Reading a nanobody interface with a DUF2507 protein

The surface this nanobody covers, on a DUF2507 domain-containing protein from Bacillales, combines an exposed strand with nearby helices. All structures and binding outcomes here are computational estimates, and none has been measured.

Target sequence: MKVTDQLSALLPTASIAYAERMNMPYLGYHLLRETLTQTLLGESESPILYWVGKNMGRKIPIQSANGIILPFIRLGLGQLDLLKESEQHLHYSLSHTIYPYMSQERLSRTLSLECGVIAGAIEEWQGKETLVQMELGQKGSVQIHVSF

Starting nanobody: QVQLVESGGGSVQAGGSLRLSCAASGTTSKLKQYGWFRQAPGKEREGVAALEFPPVVLYYADSVKGRFTVSLDNAKNTVYLQMNSLKPEDTALYYCAAGTKPSSFDEMEKAMEYWGQGTQVTVSA

Computed backbone of the complex, before any changes:
């Protein structure tokens, strides 16, 4: 059985089809993620983005740990690779070409959104409270640890 | 005023494990990061592992990735360093540190405002 588009609870179906084919300068997206959220949210940027991400993620139906990978690509949130799956823990790497050019401080705050999206999607899938923590390394290395 | 007290150090053979604890007391509500640092004889102190919160973000030195895990029990104001697959090169005095202003891992030592007295870890062949 084919399922409805995974993003249809987040965005109107017609706008998904149209917007997905549009091109725009990446710099515009980067401005919104780097500057707009910092300006609007100030010191609360990380916790608010995590909470917002969870609300978005709950609207992305998945049926497996790999089910979040395609939505991440489609929304420009980066490439997730599932490295390890166990009964109550998942380990992904998350990559994006921009990460090596961002400071660790900005990565830690901005990527709270991505962590939230993963948490919300996994929580909805598993029916259990889910915690996502990121591990930041050098040169924009990002590891994602999921516990449920 | 924050006080940090480390425990869990000791001697172990190579390949073994130890778990360090760092209990924070005092005015801990403004803390935003903890770090573990170590200093071997004749060497400069180096960052080992750290976390910032909220939400939790983890950092590790390349030399300990995959072997060490830092974690926080916020209800107990206690940070842990689980050290597995220990090597003689891990022999050092290990310090816990904390601060109110998160920074990059490379700058973290200078940003730490509170320091413990250290606990010795000795790994023998």
């Amino acid at each position: 059985m084919k399922v409805t588009d995974q993003l249809s609870a987040l965005l109107p179906t017609a706008s998904i089809a149209y917007a997905e084919r549009m091109n725009m300068p990446y710099l515009g997206y980067h401005l919104l993620r780097e500057t707009l959220t910092q300006t609007l949210l100030g010191e609360s940027e990380s916790p608010i983005l995590y909470w917002v991400g969870k609300n978005m993620g709950r609207k992305i139906p998945i049926q497996s740990a790999n089910g979040i990978i395609l939505p991440f690509i489609r929304l420009g949130l980066g490439q997730l690779d599932l490295l390890k799956e166990s009964e109550q823990h998942l380990h992904y790497s998350l990559s994006h070409t921009i990460y090596p050019y961002m400071s660790q401080e900005r990565l830690s705050r901005t990527l709270s959104l991505e962590c939230g999206v993963i948490a919300g999607a996994i929580e909805e899938w598993q029916g259990k409270e889910t915690l996502v923590q990121m591990e930041l390394g050098q040169k924009g290395s990002v590891q994602i640890h999921v516990s449920f | 005023q924050v006080q940090l007290v480390e425990s869990g150090g000791g001697s172990v053979q190579a390949g073994g494990s130890l778990r360090l604890s760092c209990a924070a007391s005092g005015t801990t509500s403004k803390l935003k990061q903890y770090g573990w640092f170590r200093q071997a004889p004749g060497k400069e102190r180096e960052g080992v592992a750290a976390l910032e919160f909220p939400p939790v973000v983890l950092y590790y030195a390349d030399s300990v990735k995959g072997r060490f895990t830092v974690s926080l029990d916020n209800a107990k104001n206690t940070v842990y360093l689980q050290m597995n697959s220990l090597k003689p090169e891990d022999t050092a005095l290990y310090y816990c540190a904390a601060g109110t202003k998160p920074s990059s891992f490379d700058e973290m030592e200078k940003a730490m405002e509170y320091w413990g007295q250290g606990t010795q870890v000795t790994v023998s062949a």

Numbering runs sequentially along each chain, not by an antibody scheme. The binder's CDR2 lies along the target strand from Gln133 to Leu136 and reaches the helical Ser46, Gln104 and Ser108. Binder Tyr60, in the framework, rests against target Glu135, while the backbone of CDR3's Phe105 hydrogen bonds to target Gln104.

Each variant mutates the current lead, initially the starting nanobody. Mutations carry forward only when their variant takes the lead.

1. Problem: Binder Leu58 forms backbone hydrogen bonds with target Met134 and Leu136 and packs against Glu135. Does Leu58 to Phe improve or worsen predicted binding? Solution: It worsens it greatly, and no reliable pose emerges. A rigid ring may fit poorly beside the strand, disturbing the backbone pairing.

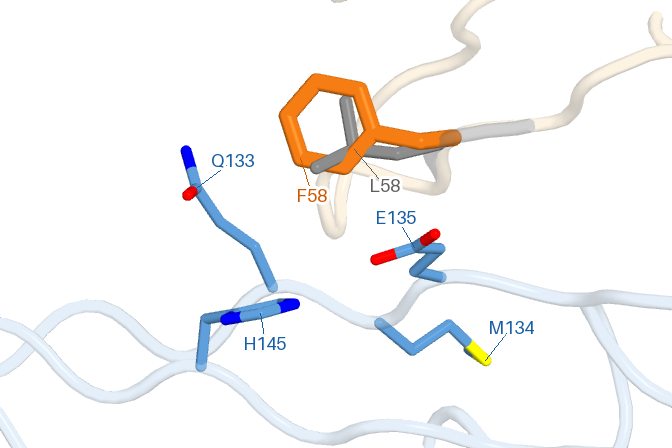
Leu58 to Phe near target Gln133, Met134, Glu135 and His145, with the old side chain gray, the new one orange and target residues blue. These views use one predicted model apiece and draw its polar contacts as dashes; a bond that most other predictions lack is treated as absent in the text.

2. Problem: In CDR3, Pro102 grazes target Arg109 and Asp106 grazes target Gln138. Could Pro102 to Gly with Asp106 to Thr give a tighter predicted hold? Solution: No, a far looser one, with no dependable placement. Losing proline's stiffness or aspartate's charge might reshape the loop, but the effects cannot be separated.

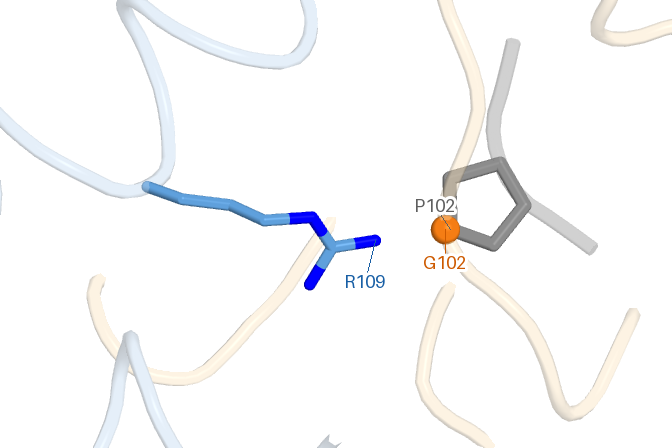
Pro102 to Gly beside target Arg109.

3. Problem: Val57 nestles against target Ser108, Met134 and Leu136, and Tyr59 against target Gln104 and Leu136. Is Val57 to Leu with Tyr59 to Met a predicted improvement? Solution: No, a large step backward, leaving the pose uncertain. Both replacements are hydrophobic, so shape probably matters here too.

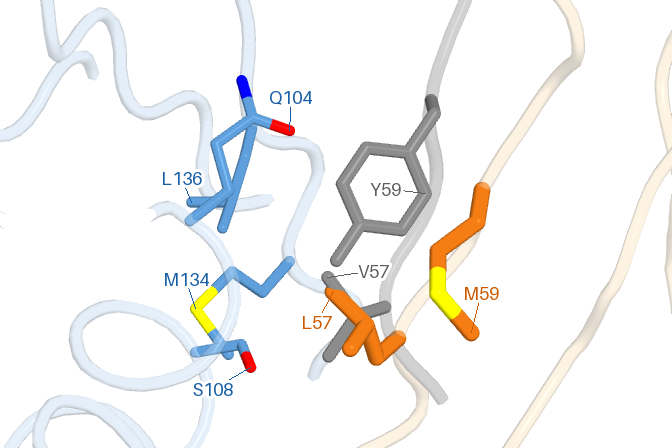
Val57 to Leu and Tyr59 to Met among target Gln104, Ser108, Met134 and Leu136.

4. Problem: The same two residues flank target Leu136. Do Val57 to Glu and Tyr59 to Ser make a poorer binder in the prediction? Solution: Yes, much poorer, with no convincing complex. A charge against nonpolar residues could be costly, as could removing the ring.

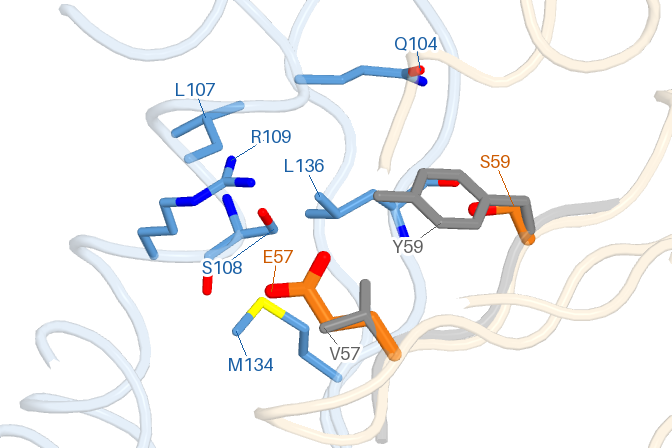
Val57 to Glu and Tyr59 to Ser, overlaid on the lead's pose, with target Gln104, Leu107, Ser108, Arg109, Met134 and Leu136.

5. Problem: Tyr59 spans target Gln104 and Leu136. How does Tyr59 to Lys alone compare with the current lead in predicted affinity? Solution: It falls far short and finds no trustworthy pose. A flexible, charged chain probably cannot replace tyrosine's broad packing face.

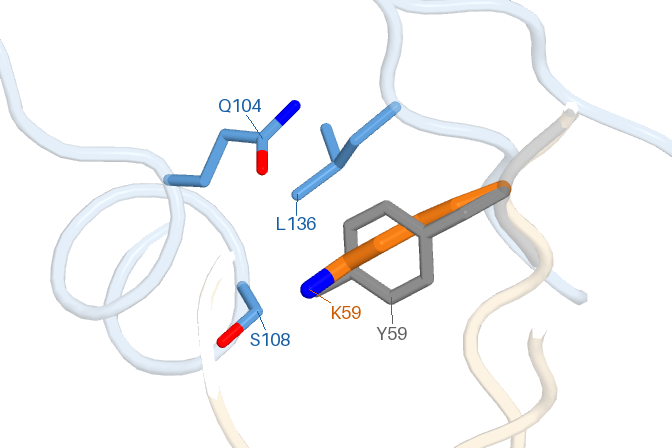
Tyr59 to Lys, overlaid on the lead's pose, with target Gln104, Ser108 and Leu136.

6. Problem: Val57 contacts target Ser108, Met134 and Leu136, while CDR3's Ser103 has no stable partner. After Val57 to Thr and Ser103 to Tyr, is modelled binding more or less avid? Solution: Apparently neither. Thr57 keeps the packing against Met134 and Leu136 and hydrogen bonds to Ser108, while Tyr103 finds no lasting contact. Threonine's valine-like shape likely preserves the fit.

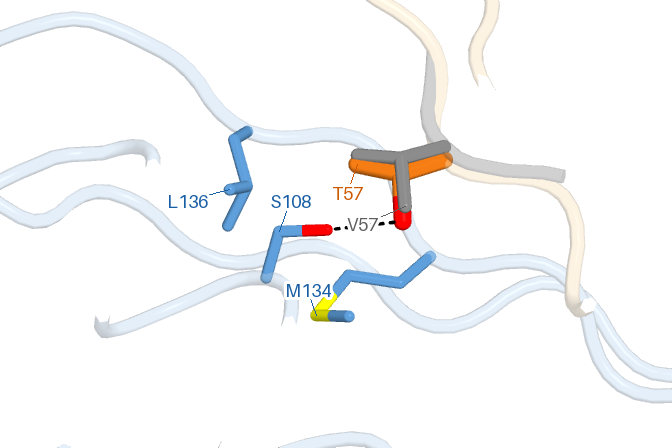
Val57 to Thr beside target Ser108, Met134 and Leu136.

7. Problem: Binder Ser104, in CDR3, brushes target Gln104. Does Ser104 to Arg improve or worsen predicted binding? Solution: It worsens it sharply, and the binder's position becomes uncertain. Arginine may be too bulky next to Phe105, whose backbone bonds to the target.

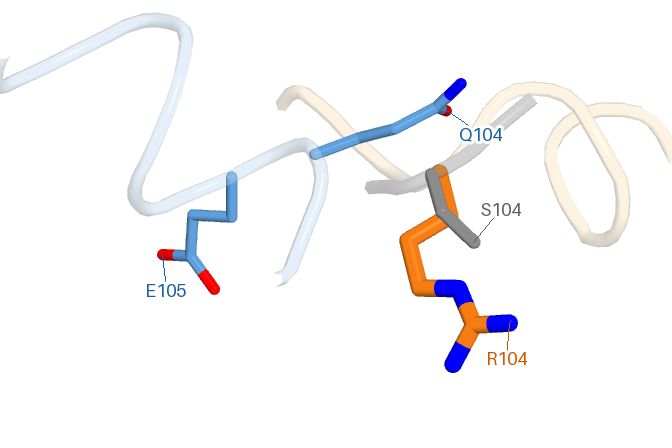
Binder Ser104 to Arg near target Gln104 and Glu105.

8. Problem: Neither Lys30 in CDR1 nor Gly99 in CDR3 consistently touches the target. Could Lys30 to Ser with Gly99 to Ala tighten the predicted hold? Solution: No, the hold stays similar. Neither replacement engages the target, though opposing indirect effects could be hidden in the pair.

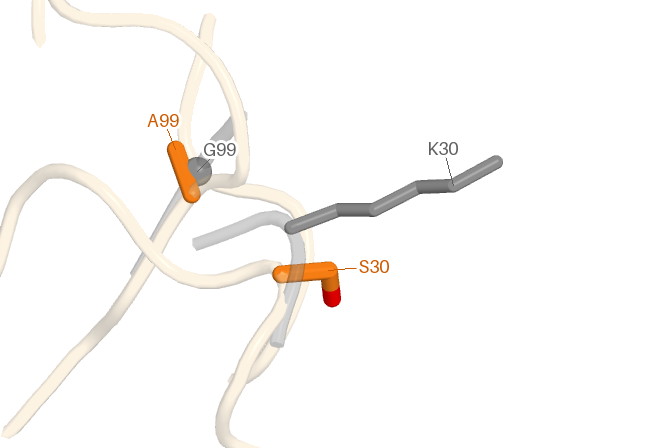
Lys30 to Ser and Gly99 to Ala, with no target residue close enough to draw.

9. Problem: Leu58 pairs with the target strand, and Tyr59 leans on target Gln104 and Leu136. Is Leu58 to Asn with Tyr59 to Phe expected to improve on the current lead? Solution: No, it is a major setback, without a credible pose. Leucine's nonpolar packing or tyrosine's hydroxyl may matter, but this variant cannot say which.

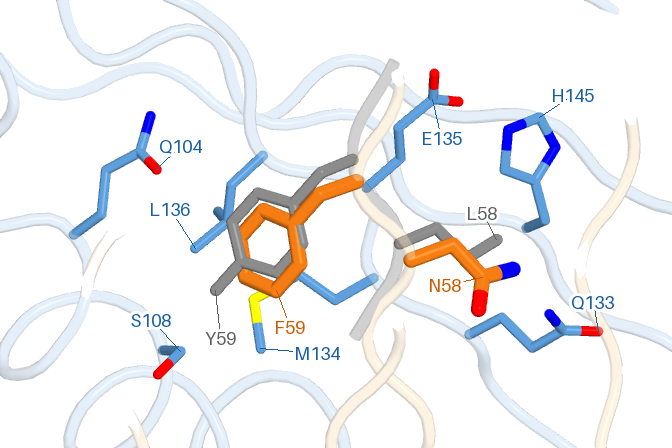
Leu58 to Asn and Tyr59 to Phe with target Gln104, Ser108, Gln133, Met134, Glu135, Leu136 and His145.

10. Problem: Lys30 lacks a steady target contact, and binder Ser104 skims target Gln104. Do Lys30 to Arg and Ser104 to Gly make a poorer predicted binder? Solution: No, a better one, which becomes the current lead with both mutations. Arg30 still has no steady contact and Gly104 still only skims, so contacts do not explain the gain. Glycine might let the loop settle, but neither mutation is tested alone.

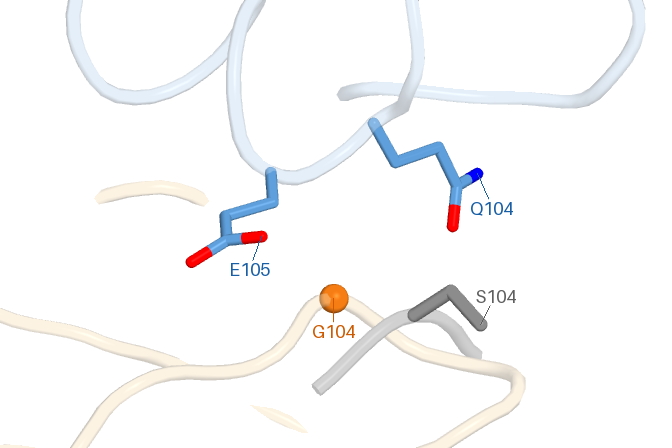
Binder Ser104 to Gly near target Gln104 and Glu105.

11. Problem: In the current lead, Val56 packs against target Gln133 and bonds backbone to backbone with Met134, while Tyr59 covers target Gln104 and Leu136. How does Val56 to Tyr with Tyr59 to Leu compare in predicted affinity? Solution: It falls well short, with no reliable arrangement. Losing Tyr59 could suffice, so the effect of Tyr56 remains unknown.

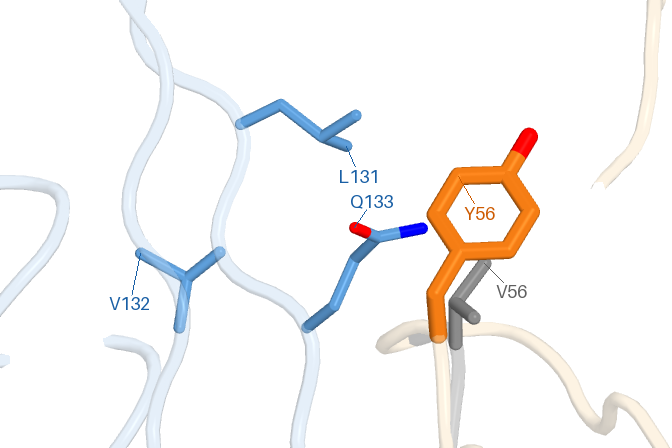
Val56 to Tyr beside target Leu131, Val132 and Gln133.

12. Problem: Leu58 retains its contacts with target Met134, Glu135 and Leu136. After Leu58 to Phe in this newer lead, is predicted binding more or less avid? Solution: Far less, it seems, again without a settled pose. The repeat suggests a local misfit that the CDR1 and CDR3 mutations do not relieve.

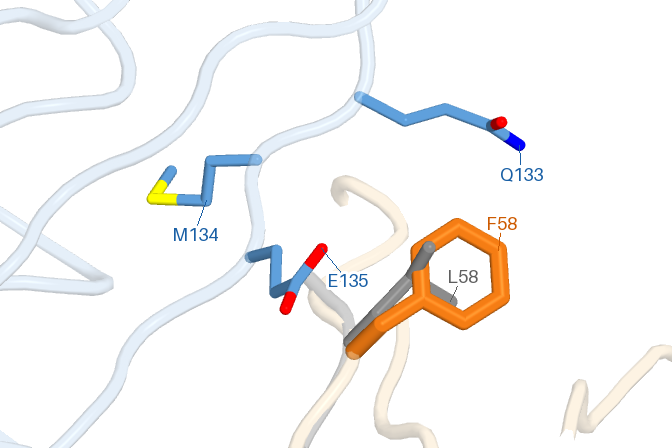
Leu58 to Phe beside target Gln133, Met134 and Glu135.

13. Problem: Gly99 makes no lasting target contact. Does Gly99 to Ala alone improve or worsen predicted binding? Solution: It improves it, and Ala99 joins the current lead. Alanine gains no steady contact, so it may act by restricting the base of CDR3. Variant 8 shows no such gain, but has different residues at binder positions 30 and 104.

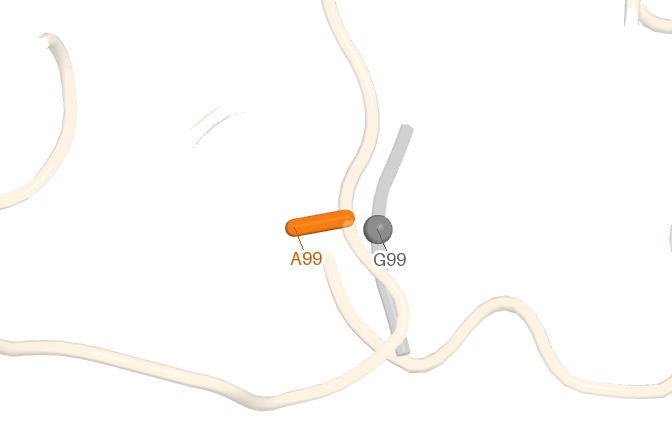
Gly99 to Ala, with no target residue near enough to show.

14. Problem: Leu58 still lies along target Met134 to Leu136, and CDR3's Lys101 has no regular target partner. Could Leu58 to Phe with Lys101 to Glu give a tighter predicted hold? Solution: No, a much looser one, and the pose is doubtful. Phe58 alone does comparable harm, so little can be learned about the charge reversal.

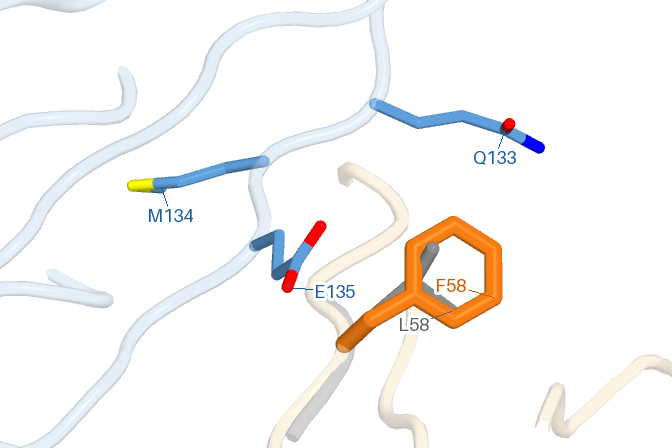
Leu58 to Phe next to target Gln133, Met134 and Glu135.

15. Problem: Glu52, in CDR2, hydrogen bonds to target Ser108. Is Glu52 to Gln a predicted improvement? Solution: No, it is roughly equal, and the lead keeps Glu52. Gln52 only brushes Ser108, suggesting that neither the charge nor this hydrogen bond is essential.

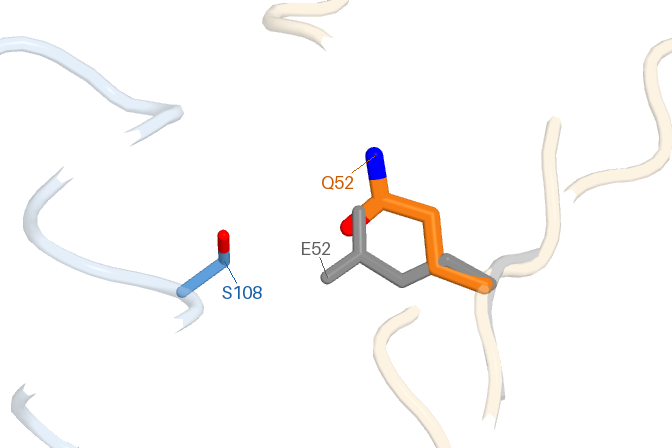
Glu52 to Gln beside target Ser108.

16. Problem: Thr100, in CDR3, has no persistent target contact. Does Thr100 to Arg make a poorer binder in the model? Solution: Yes, a poorer one. Arg100 has no such contact either, so the interface offers no explanation; an altered loop shape is possible.

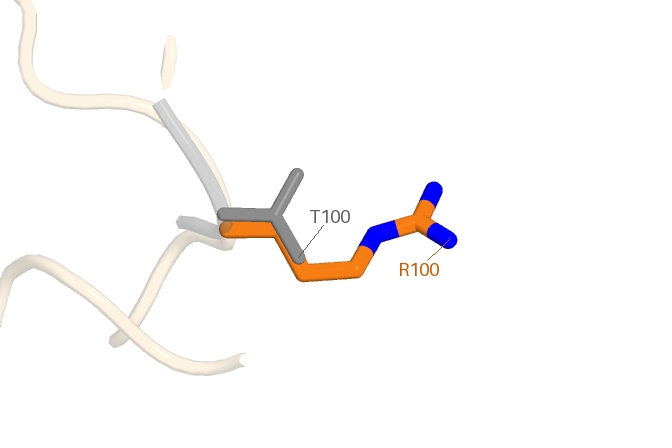
Thr100 to Arg, with no target residue within drawing range.

17. Problem: CDR2's Pro54 lightly touches target Ser46 and Pro47, and Ser103 now grazes target Glu105. How does Pro54 to Phe with Ser103 to Gly compare in predicted affinity? Solution: It falls far short. Phe54 packs against Pro47, while Gly103 loses its contact. Either mutation might loosen a loop enough to outweigh the added packing.

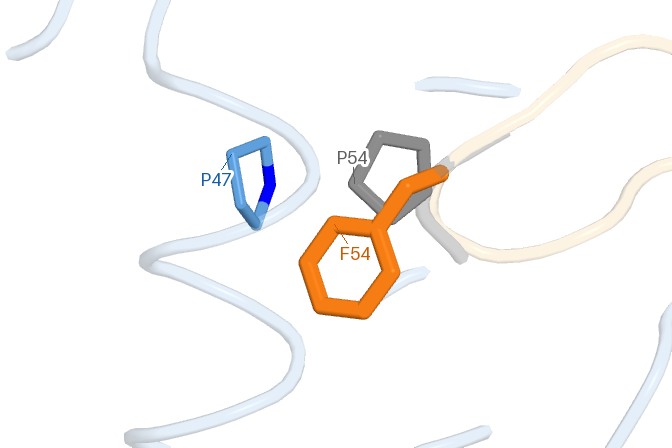
Pro54 to Phe beside target Pro47.

The best design is variant 13, carrying Lys30 to Arg, Gly99 to Ala and Ser104 to Gly. It is predicted to bind far better than the start, with moderate confidence in its modelled interface.

Final nanobody: QVQLVESGGGSVQAGGSLRLSCAASGTTSRLKQYGWFRQAPGKEREGVAALEFPPVVLYYADSVKGRFTVSLDNAKNTVYLQMNSLKPEDTALYYCAAATKPSGFDEMEKAMEYWGQGTQVTVSA

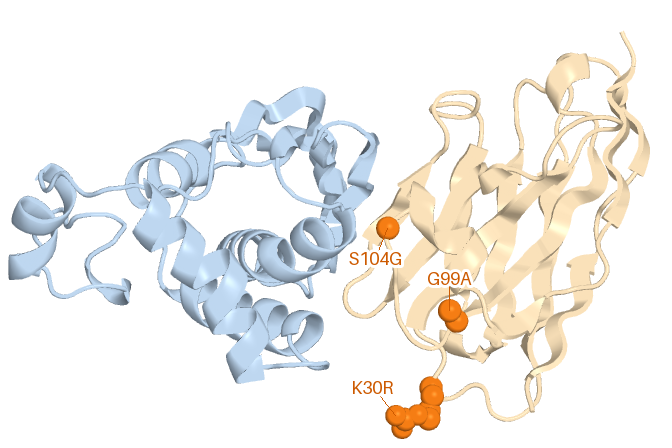
The whole final complex, with the target pale blue, the binder pale orange and side chains that differ from the start as orange spheres.

The predictions favor a binder that pairs with the target strand at Met134 and Leu136, through the backbones of Val56 and Leu58. They favor leucine at 58, a small branched side chain such as valine or threonine at 57, and tyrosine at 59 against target Gln104 and Leu136. Around this core, binder Pro55 rests on target Ser46, Tyr50 and Ser112, Tyr60 on Glu135, and the Phe105 backbone bonds to Gln104, though none of these is varied. Position 52 accepts glutamate or glutamine.

The predictions discourage Phe58, Lys59, and arginine at binder positions 100 and 104. Every variant lacking Tyr59, Pro54 or Pro102 also fares badly, though mostly alongside a second mutation. The favored design leaves CDR2 intact and combines Arg30 with small CDR3 residues, Ala99 and Gly104, whose benefit appears to be indirect.